The target is a MerR family transcriptional regulator from Actinomycetes.

Target sequence: MNEGSLDIAEVARRSGLAPSALRFYEKKELITSAGRNGLRRTYRPDVLERLELITCARGAGFSIAEISRFLVARPGDPDLRVRMAARARALDEQIGRLSRLRDSLRHAAVCDHEPIVECPDFKQAIGNEPAGREDGHRGPVHTAGADVMARPNGSRSNPVNLGGQS

Starting minibinder sequence: SEEEEAEELDLLLDILEEEPEFFEGYEDLEFEELEEAFKLLEKYGKMFVKYLRDNGITVTKEEVKDAFLAFVEKNQ

The predicted pose of the binder on its target:
Amino acid sequence: MNEGSLDIAEVARRSGLAPSALRFYEKKELITSAGRNGLRRTYRPDVLERLELITCARGAGFSIAEISRFLVARPGDPDLRVRMAARARALDEQIGRLSRLRDSLRHAAVCDHEPIVECPDFKQAIGNEPAGREDGHRGPVHTAGADVMARPNGSRSNPVNLGGQS
Amino acid sequence: SEEEEAEELDLLLDILEEEPEFFEGYEDLEFEELEEAFKLLEKYGKMFVKYLRDNGITVTKEEVKDAFLAFVEKNQ
Repeated sequence: MNEGSLDIAEVARRSGLAPSALRFYEKKELITSAGRNGLRRTYRPDVLERLELITCARGAGFSIAEISRFLVARPGDPDLRVRMAARARALDEQIGRLSRLRDSLRHAAVCDHEPIVECPDFKQAIGNEPAGREDGHRGPVHTAGADVMARPNGSRSNPVNLGGQS
Repeated sequence: SEEEEAEELDLLLDILEEEPEFFEGYEDLEFEELEEAFKLLEKYGKMFVKYLRDNGITVTKEEVKDAFLAFVEKNQ
């Protein structure tokens, strides 16, 4: 066994990714095969660390194109620094939205109002701030995202949904 | 065997992805949708290989794409 290569099935098992995902990432030049053993692609073992990076970056919301650029960027690349900072700010905004949703759910779980939609804190969380001048306070942070959480399910066994992706 | 199934699936996917459009649109999918698309591709690929083997069917490289797509449509 050449310790410098793993076949695609072994990489898939160890990374938790489907073999077709590995083929796709190779097609997009995010990973590179080391060669073939017969018909089967082989990879260097360090591909596993590359795949962890790719998976993490995809989970953080980077596009395939952005990841491709990051994989070849040199340290200190100004464009890379700008994009990383922008993504971190976007994540901060997402964390804020999720925190408000979490707080709204916690409140709904213990709220004495019946129905919950009559709760003042809940109405404020799902509505817009009353007047344009809010005190910007943090304590009772609630979000209007509760309806999104009620979507049928997150498992997308459905085919591609081409509507409005941007 | 499981190794033979994996090799046959690997060969199938190699042939299919030679088409430049095979993964068209995949980069536009959300992360979870992309993962599901890969799972479905693996599922139908395995079913197709088994179908060919169980029925003694041989397809040429030129036939495999259309045969696979027809198989997927029939089995959705």

Every structure and outcome described here was predicted by computer, and none was measured in the lab.

## Mutant 1: position 36

The first mutation was Glu36 to Lys, in the binder's second helix, where the glutamate had no consistent contact with the target. It seemed to leave predicted affinity intact. The binder was modelled in a different orientation, with the lysine just brushing target Ala144. Neither charge had a partner, which may explain the indifference. The starting design remained the parent.

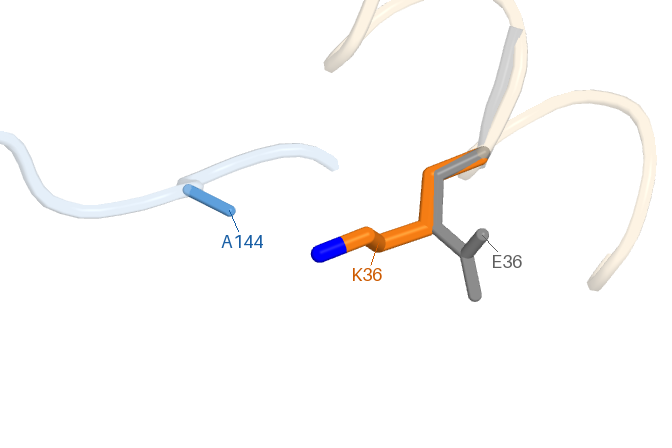
Glu36 to Lys near target Ala144, with the old binder overlaid on the new pose, the old side chain gray, the new one orange and target residues blue. Here and below, any dashes link polar atoms that lie close in one sampled model; the discussion ignores those that don't recur across predictions.

## Mutant 2: position 33

Glu33 to Leu replaced another second-helix residue that lacked a regular partner. Predicted engagement was preserved, and the parent was kept. The binder again sat differently, but the leucine found no lasting contact either. A hydrophobic side chain presumably offers little unless it has a surface to bury against.

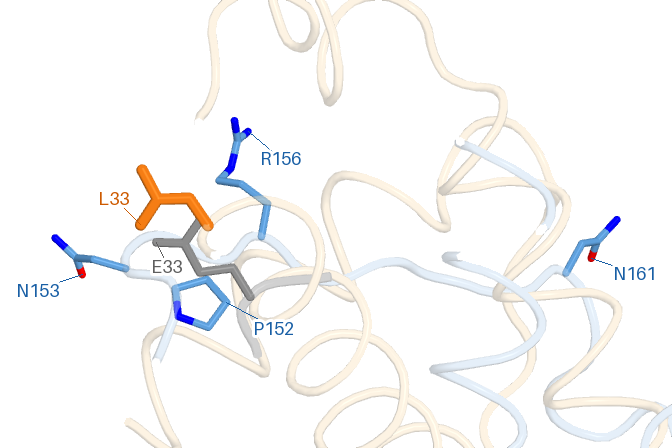
Glu33 to Leu, shown with target Pro152, Asn153, Arg156 and Asn161.

## Mutant 3: position 41

Leu41 to Phe enlarged a second-helix side chain that rested against target Ser20. With this mutation in the sequence, predicted affinity was lower, so it was dropped. The mutant could not be placed reliably on the target, leaving no new contacts to interpret. Leucine's size and shape may suit this spot better than a rigid ring does.

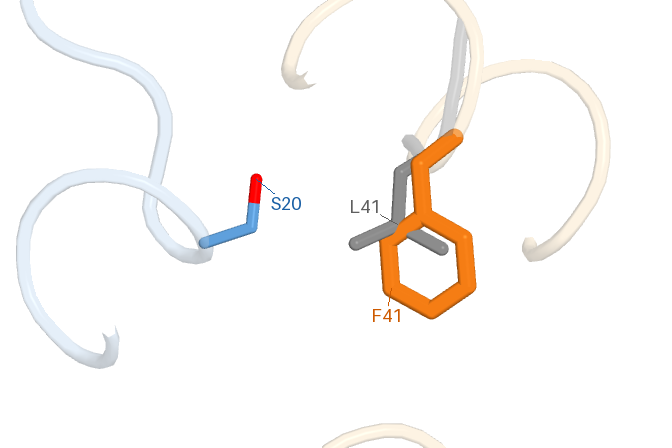
Leu41 to Phe beside target Ser20, with the mutant overlaid on the earlier design's pose.

## Mutant 4: positions 14 and 26

This mutant combined Asp14 to Glu with Tyr26 to Pro. Asp14, in the binder's first helix, formed salt bridges with target Arg23, Arg36 and Arg41, while Tyr26, in the following loop, lay against target Phe24. Binding was expected to fall far below the parent's, and both mutations were discarded.

No dependable binding geometry emerged. Glutamate keeps the charge but carries it farther out, possibly misaligning the salt bridges, while proline removes an aromatic ring and restricts the backbone. Either or both could have been responsible.

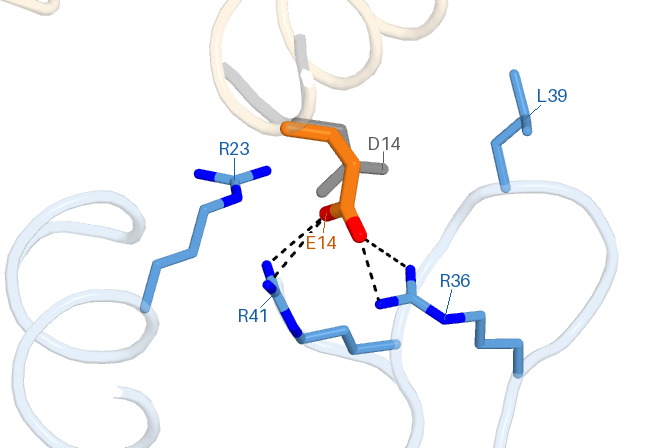
Asp14 to Glu among target Arg23, Arg36, Leu39 and Arg41.

## Mutant 5: positions 23 and 38

Next came Phe23 to Tyr with Phe38 to Leu. The binder's loop residue Phe23 touched target Arg23, Phe24 and Lys27, and its second-helix Phe38 covered target Ser20, Ala21 and Phe24. Binding was predicted to be better, and this mutant became the parent.

In a new orientation, Tyr23 kept target Phe24 and Lys27 but left Arg23. Leu38 retained the old ring's partners and added a backbone hydrogen bond to target Ser20. The smaller side chain may have let the helix settle closer, although neither mutation was tested alone.

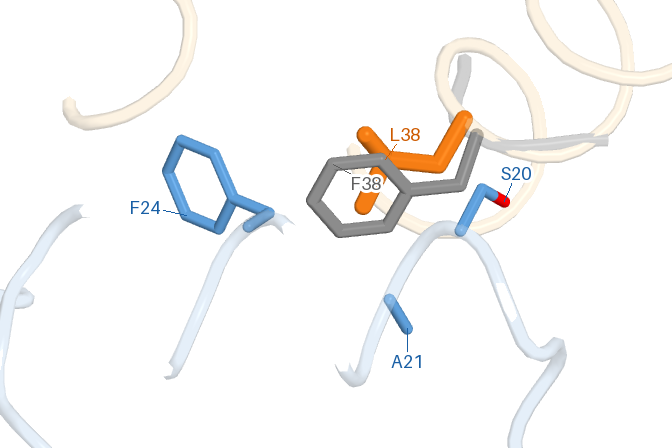
Phe38 to Leu against target Ser20, Ala21 and Phe24, with the old binder overlaid on the new pose.

## Mutant 6: position 13

Leu13 to Phe altered a first-helix residue that leaned on target Arg23. Predicted binding got better, and the mutation was carried into the parent.

Phe13 lay against the same arginine, whose flat, positively charged end can interact favorably with an aromatic ring. The binder also moved a little and traded salt bridges. Its Asp14 and Glu17 let go of target Arg23, while Glu42 picked up that arginine and Glu17 paired with target Arg41. The gain could have come from the ring, the rearrangement or both.

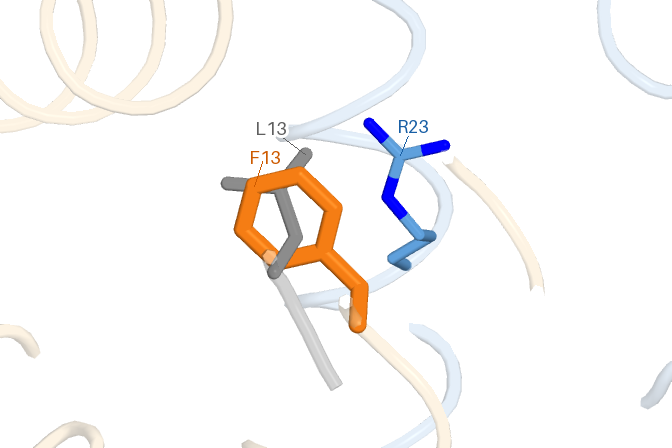
Leu13 to Phe next to target Arg23.

## Mutant 7: position 39

Lys39 to Met removed a charge from the second helix, where the lysine only grazed target Ala18 and Ser20. The mutation seemed to leave computed affinity where it was, and it was not kept. After a small movement of the binder, methionine skimmed Ala18 alone. This position was probably too peripheral for either side chain to matter much.

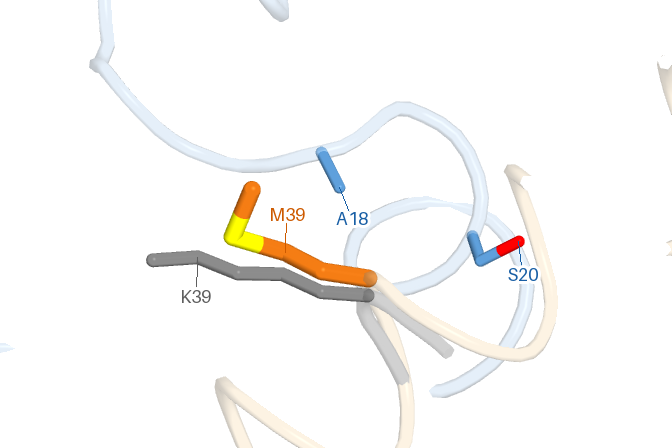
Lys39 to Met near target Ala18 and Ser20.

## Mutant 8: positions 17 and 31

Glu17 to Gln was paired with Phe31 to Glu. In the first helix, Glu17 formed a salt bridge with target Arg41 and met target Lys27 through packing and a backbone hydrogen bond. In the second, Phe31 rested on target Arg58. Engagement was predicted to be preserved, so the parent stood.

With the binder reoriented, Gln17 kept only the backbone hydrogen bond, and Glu31 still lay against Arg58. The lost salt bridge may have been dispensable, or an acid beside Arg58 may have compensated for it.

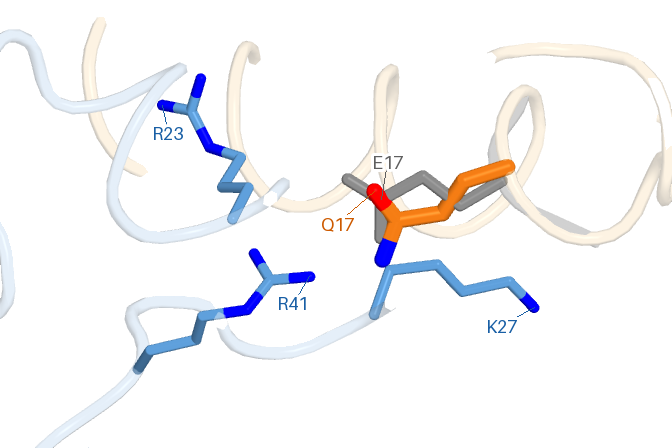
Glu17 to Gln with target Arg23, Lys27 and Arg41, the old binder overlaid on the new pose.

## Mutant 9: position 27

Glu27 to Tyr changed a loop residue that formed a salt bridge with target Lys28 and touched target Ile64. Predicted affinity was much lower, and the mutation was dropped.

The tyrosine lay against target Phe24 and Lys28, and the binder slid so that its Leu34 reached Ile64. These new contacts apparently could not replace the charge pair. Because this mutation was made alone, it gave good reason to think that Lys28 favors an acidic partner, although the ring's bulk may also have hurt.

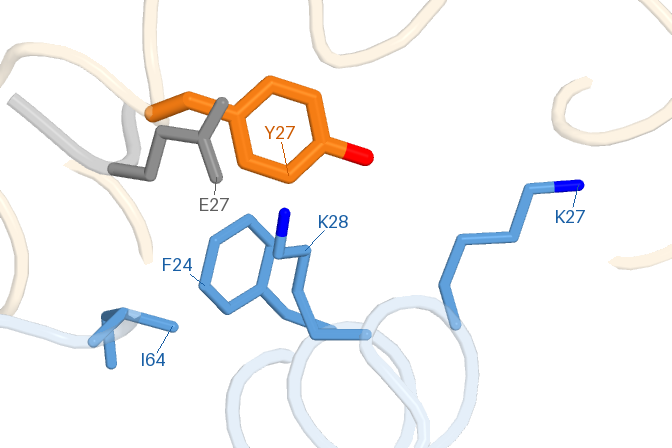
Glu27 to Tyr among target Phe24, Lys27, Lys28 and Ile64.

## Mutant 10: positions 31 and 34

Phe31 to Tyr and Leu34 to Gln both lay in the second helix, where Phe31 contacted target Arg58 and Leu34 contacted target Phe24. Binding was expected to increase relative to the parent, and this mutant took its place.

Tyr31 stayed on Arg58 and extended to target Gly59. Gln34 kept Phe24, reached target Ile64 and formed a hydrogen bond with Arg58, while the binder's Glu27 nestled against target Lys28. Side chains with a nonpolar body and a polar tip seem suited to this mixed surface, though the credit could not be divided between the mutations.

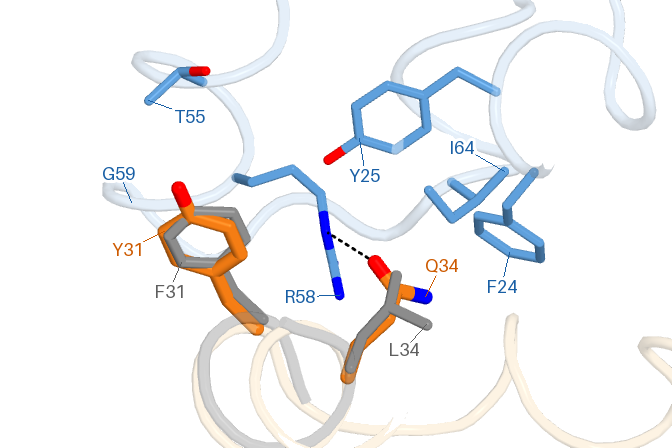
Phe31 to Tyr and Leu34 to Gln near target Phe24, Arg58, Gly59 and Ile64, with the old binder overlaid on the new pose.

## Mutant 11: positions 5 and 11

This mutant carried Glu5 to Phe and Leu11 to Glu, both in the first helix. Glu5 had no regular target contact, and Leu11 lightly brushed target Leu39. Predicted binding was comparable, and neither mutation was retained. The binder moved somewhat and Glu11 leaned more fully on Leu39, while Phe5 found no partner. Placing an acid against a nonpolar residue probably earned little.

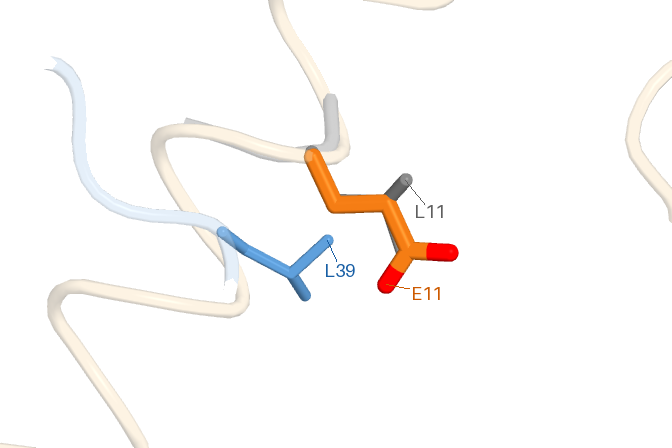
Leu11 to Glu beside target Leu39, with the old binder overlaid on the new pose.

## Mutant 12: position 6

Ala6 to Glu lengthened a first-helix residue that just reached target Arg40. Modelled binding stayed where it was, and the parent did not change.

Glu6 contacted target Ala9 and formed a salt bridge with Arg40, but it also approached the like charge of target Asp7. As the binder adjusted, its Asp10 lost its own bridge to Arg40. The new acid seems to have taken over an existing interaction more than added one.

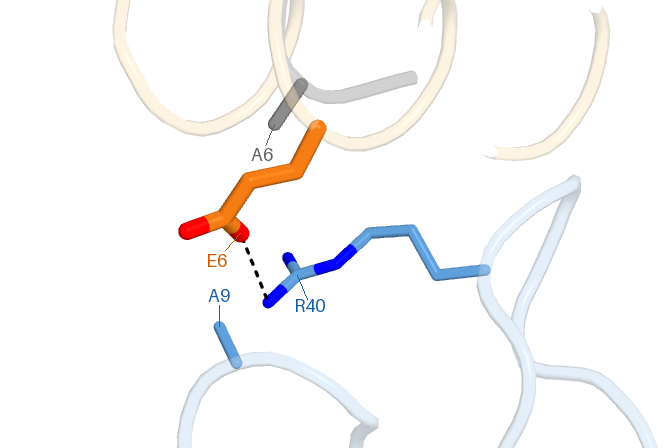
Ala6 to Glu with target Ala9 and Arg40.

## Mutant 13: positions 30 and 42

Glu30 to Pro came with Glu42 to Asp. The loop residue Glu30 grazed target Arg58. Glu42, in the second helix, touched target Pro19, hydrogen-bonded to the side chain and backbone of target Ser20, and paired with target Arg23. The mutations seemed to leave predicted affinity intact and were not carried forward.

Pro30 remained marginal. Asp42 kept most of the glutamate's interactions, giving up a backbone hydrogen bond but lying closer against Ser20. Elsewhere, binder Asp10 met target Leu39 and binder Glu17 met target Arg23. Keeping the carboxylate probably preserved what mattered.

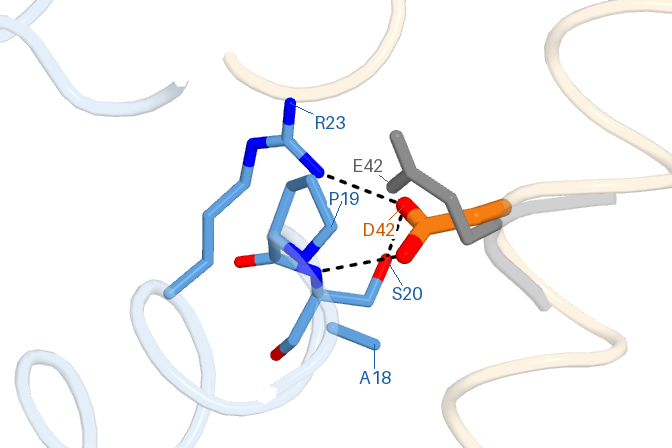
Glu42 to Asp with target Ala18, Pro19, Ser20 and Arg23.

## Mutant 14: positions 19 and 41

Glu19 to Gln was combined with Leu41 to Ser. Glu19, in the loop, had no lasting target contact, and Leu41 now only skimmed target Ser20 and Val148. Engagement was predicted to be impaired, so the parent was kept.

Gln19 found no partner, and Ser41 brushed only Ser20. The binder moved, bringing its Glu17 against target Arg23 but costing its Glu42 a backbone hydrogen bond to Ser20. Taken with mutant 3, this suggested that leucine helps seat the helix, though a contribution from Gln19 could not be excluded.

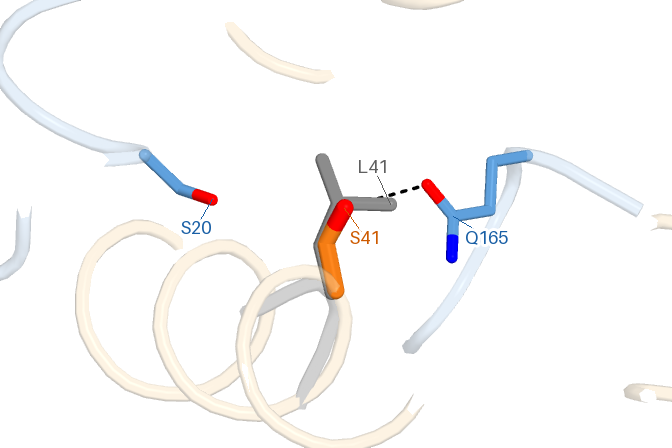
Leu41 to Ser with target Ser20 and Gln165, the old binder overlaid on the new pose.

## Mutant 15: position 42

Glu42 to Asp was then made alone, at the residue that engaged target Pro19, Ser20 and Arg23. Predicted affinity was unchanged, and the parent kept its glutamate. Asp42 made the same contacts as in mutant 13, and a small displacement again brought binder Glu17 against target Arg23. This site apparently accommodated an acid of either length.

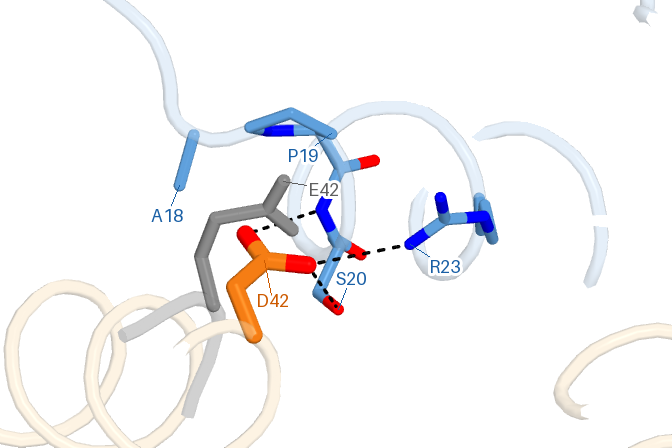
Glu42 to Asp alone, beside target Ala18, Pro19, Ser20 and Arg23.

## The final design

The best design overall was mutant 10, which carried Leu13 to Phe, Phe23 to Tyr, Phe31 to Tyr, Leu34 to Gln and Phe38 to Leu. It was predicted to bind far better than the starting design, and its interface was modelled with confidence.

Final sequence: SEEEEAEELDLLFDILEEEPEFYEGYEDLEYEEQEEALKLLEKYGKMFVKYLRDNGITVTKEEVKDAFLAFVEKNQ

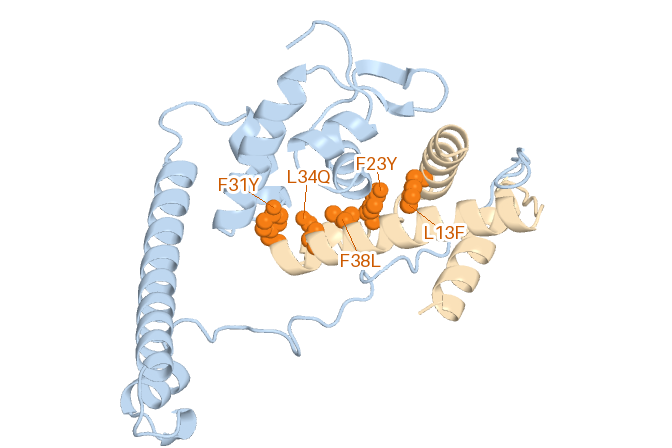
The whole final complex, with the target pale blue, the binder pale orange and side chains that differ from the start as orange spheres.

## What the target wants

The predictions favored acids facing the target's basic residues. Binder Glu3 and Asp10 paired with target Arg40, Asp10 also with Arg23, Asp14 with Arg36 and Arg41, and Glu27 with Lys28. At binder position 42, either glutamate or aspartate served target Ser20 and Arg23.

They also favored surrounding target Phe24 with binder Tyr23, Tyr26, Gln34 and Leu38, and placing an aromatic ring at position 13 against target Arg23. Near target Arg58, the preferred combination was Tyr31 with a hydrogen-bonding Gln34.

The changes to avoid, by these predictions, were tyrosine at binder position 27, the combination of Glu14 and Pro26, and replacing Leu41 with a ring or, less certainly, with serine. Mutations at the binder's peripheral positions 5, 6, 11, 30, 33, 36 and 39 brought no clear predicted gain.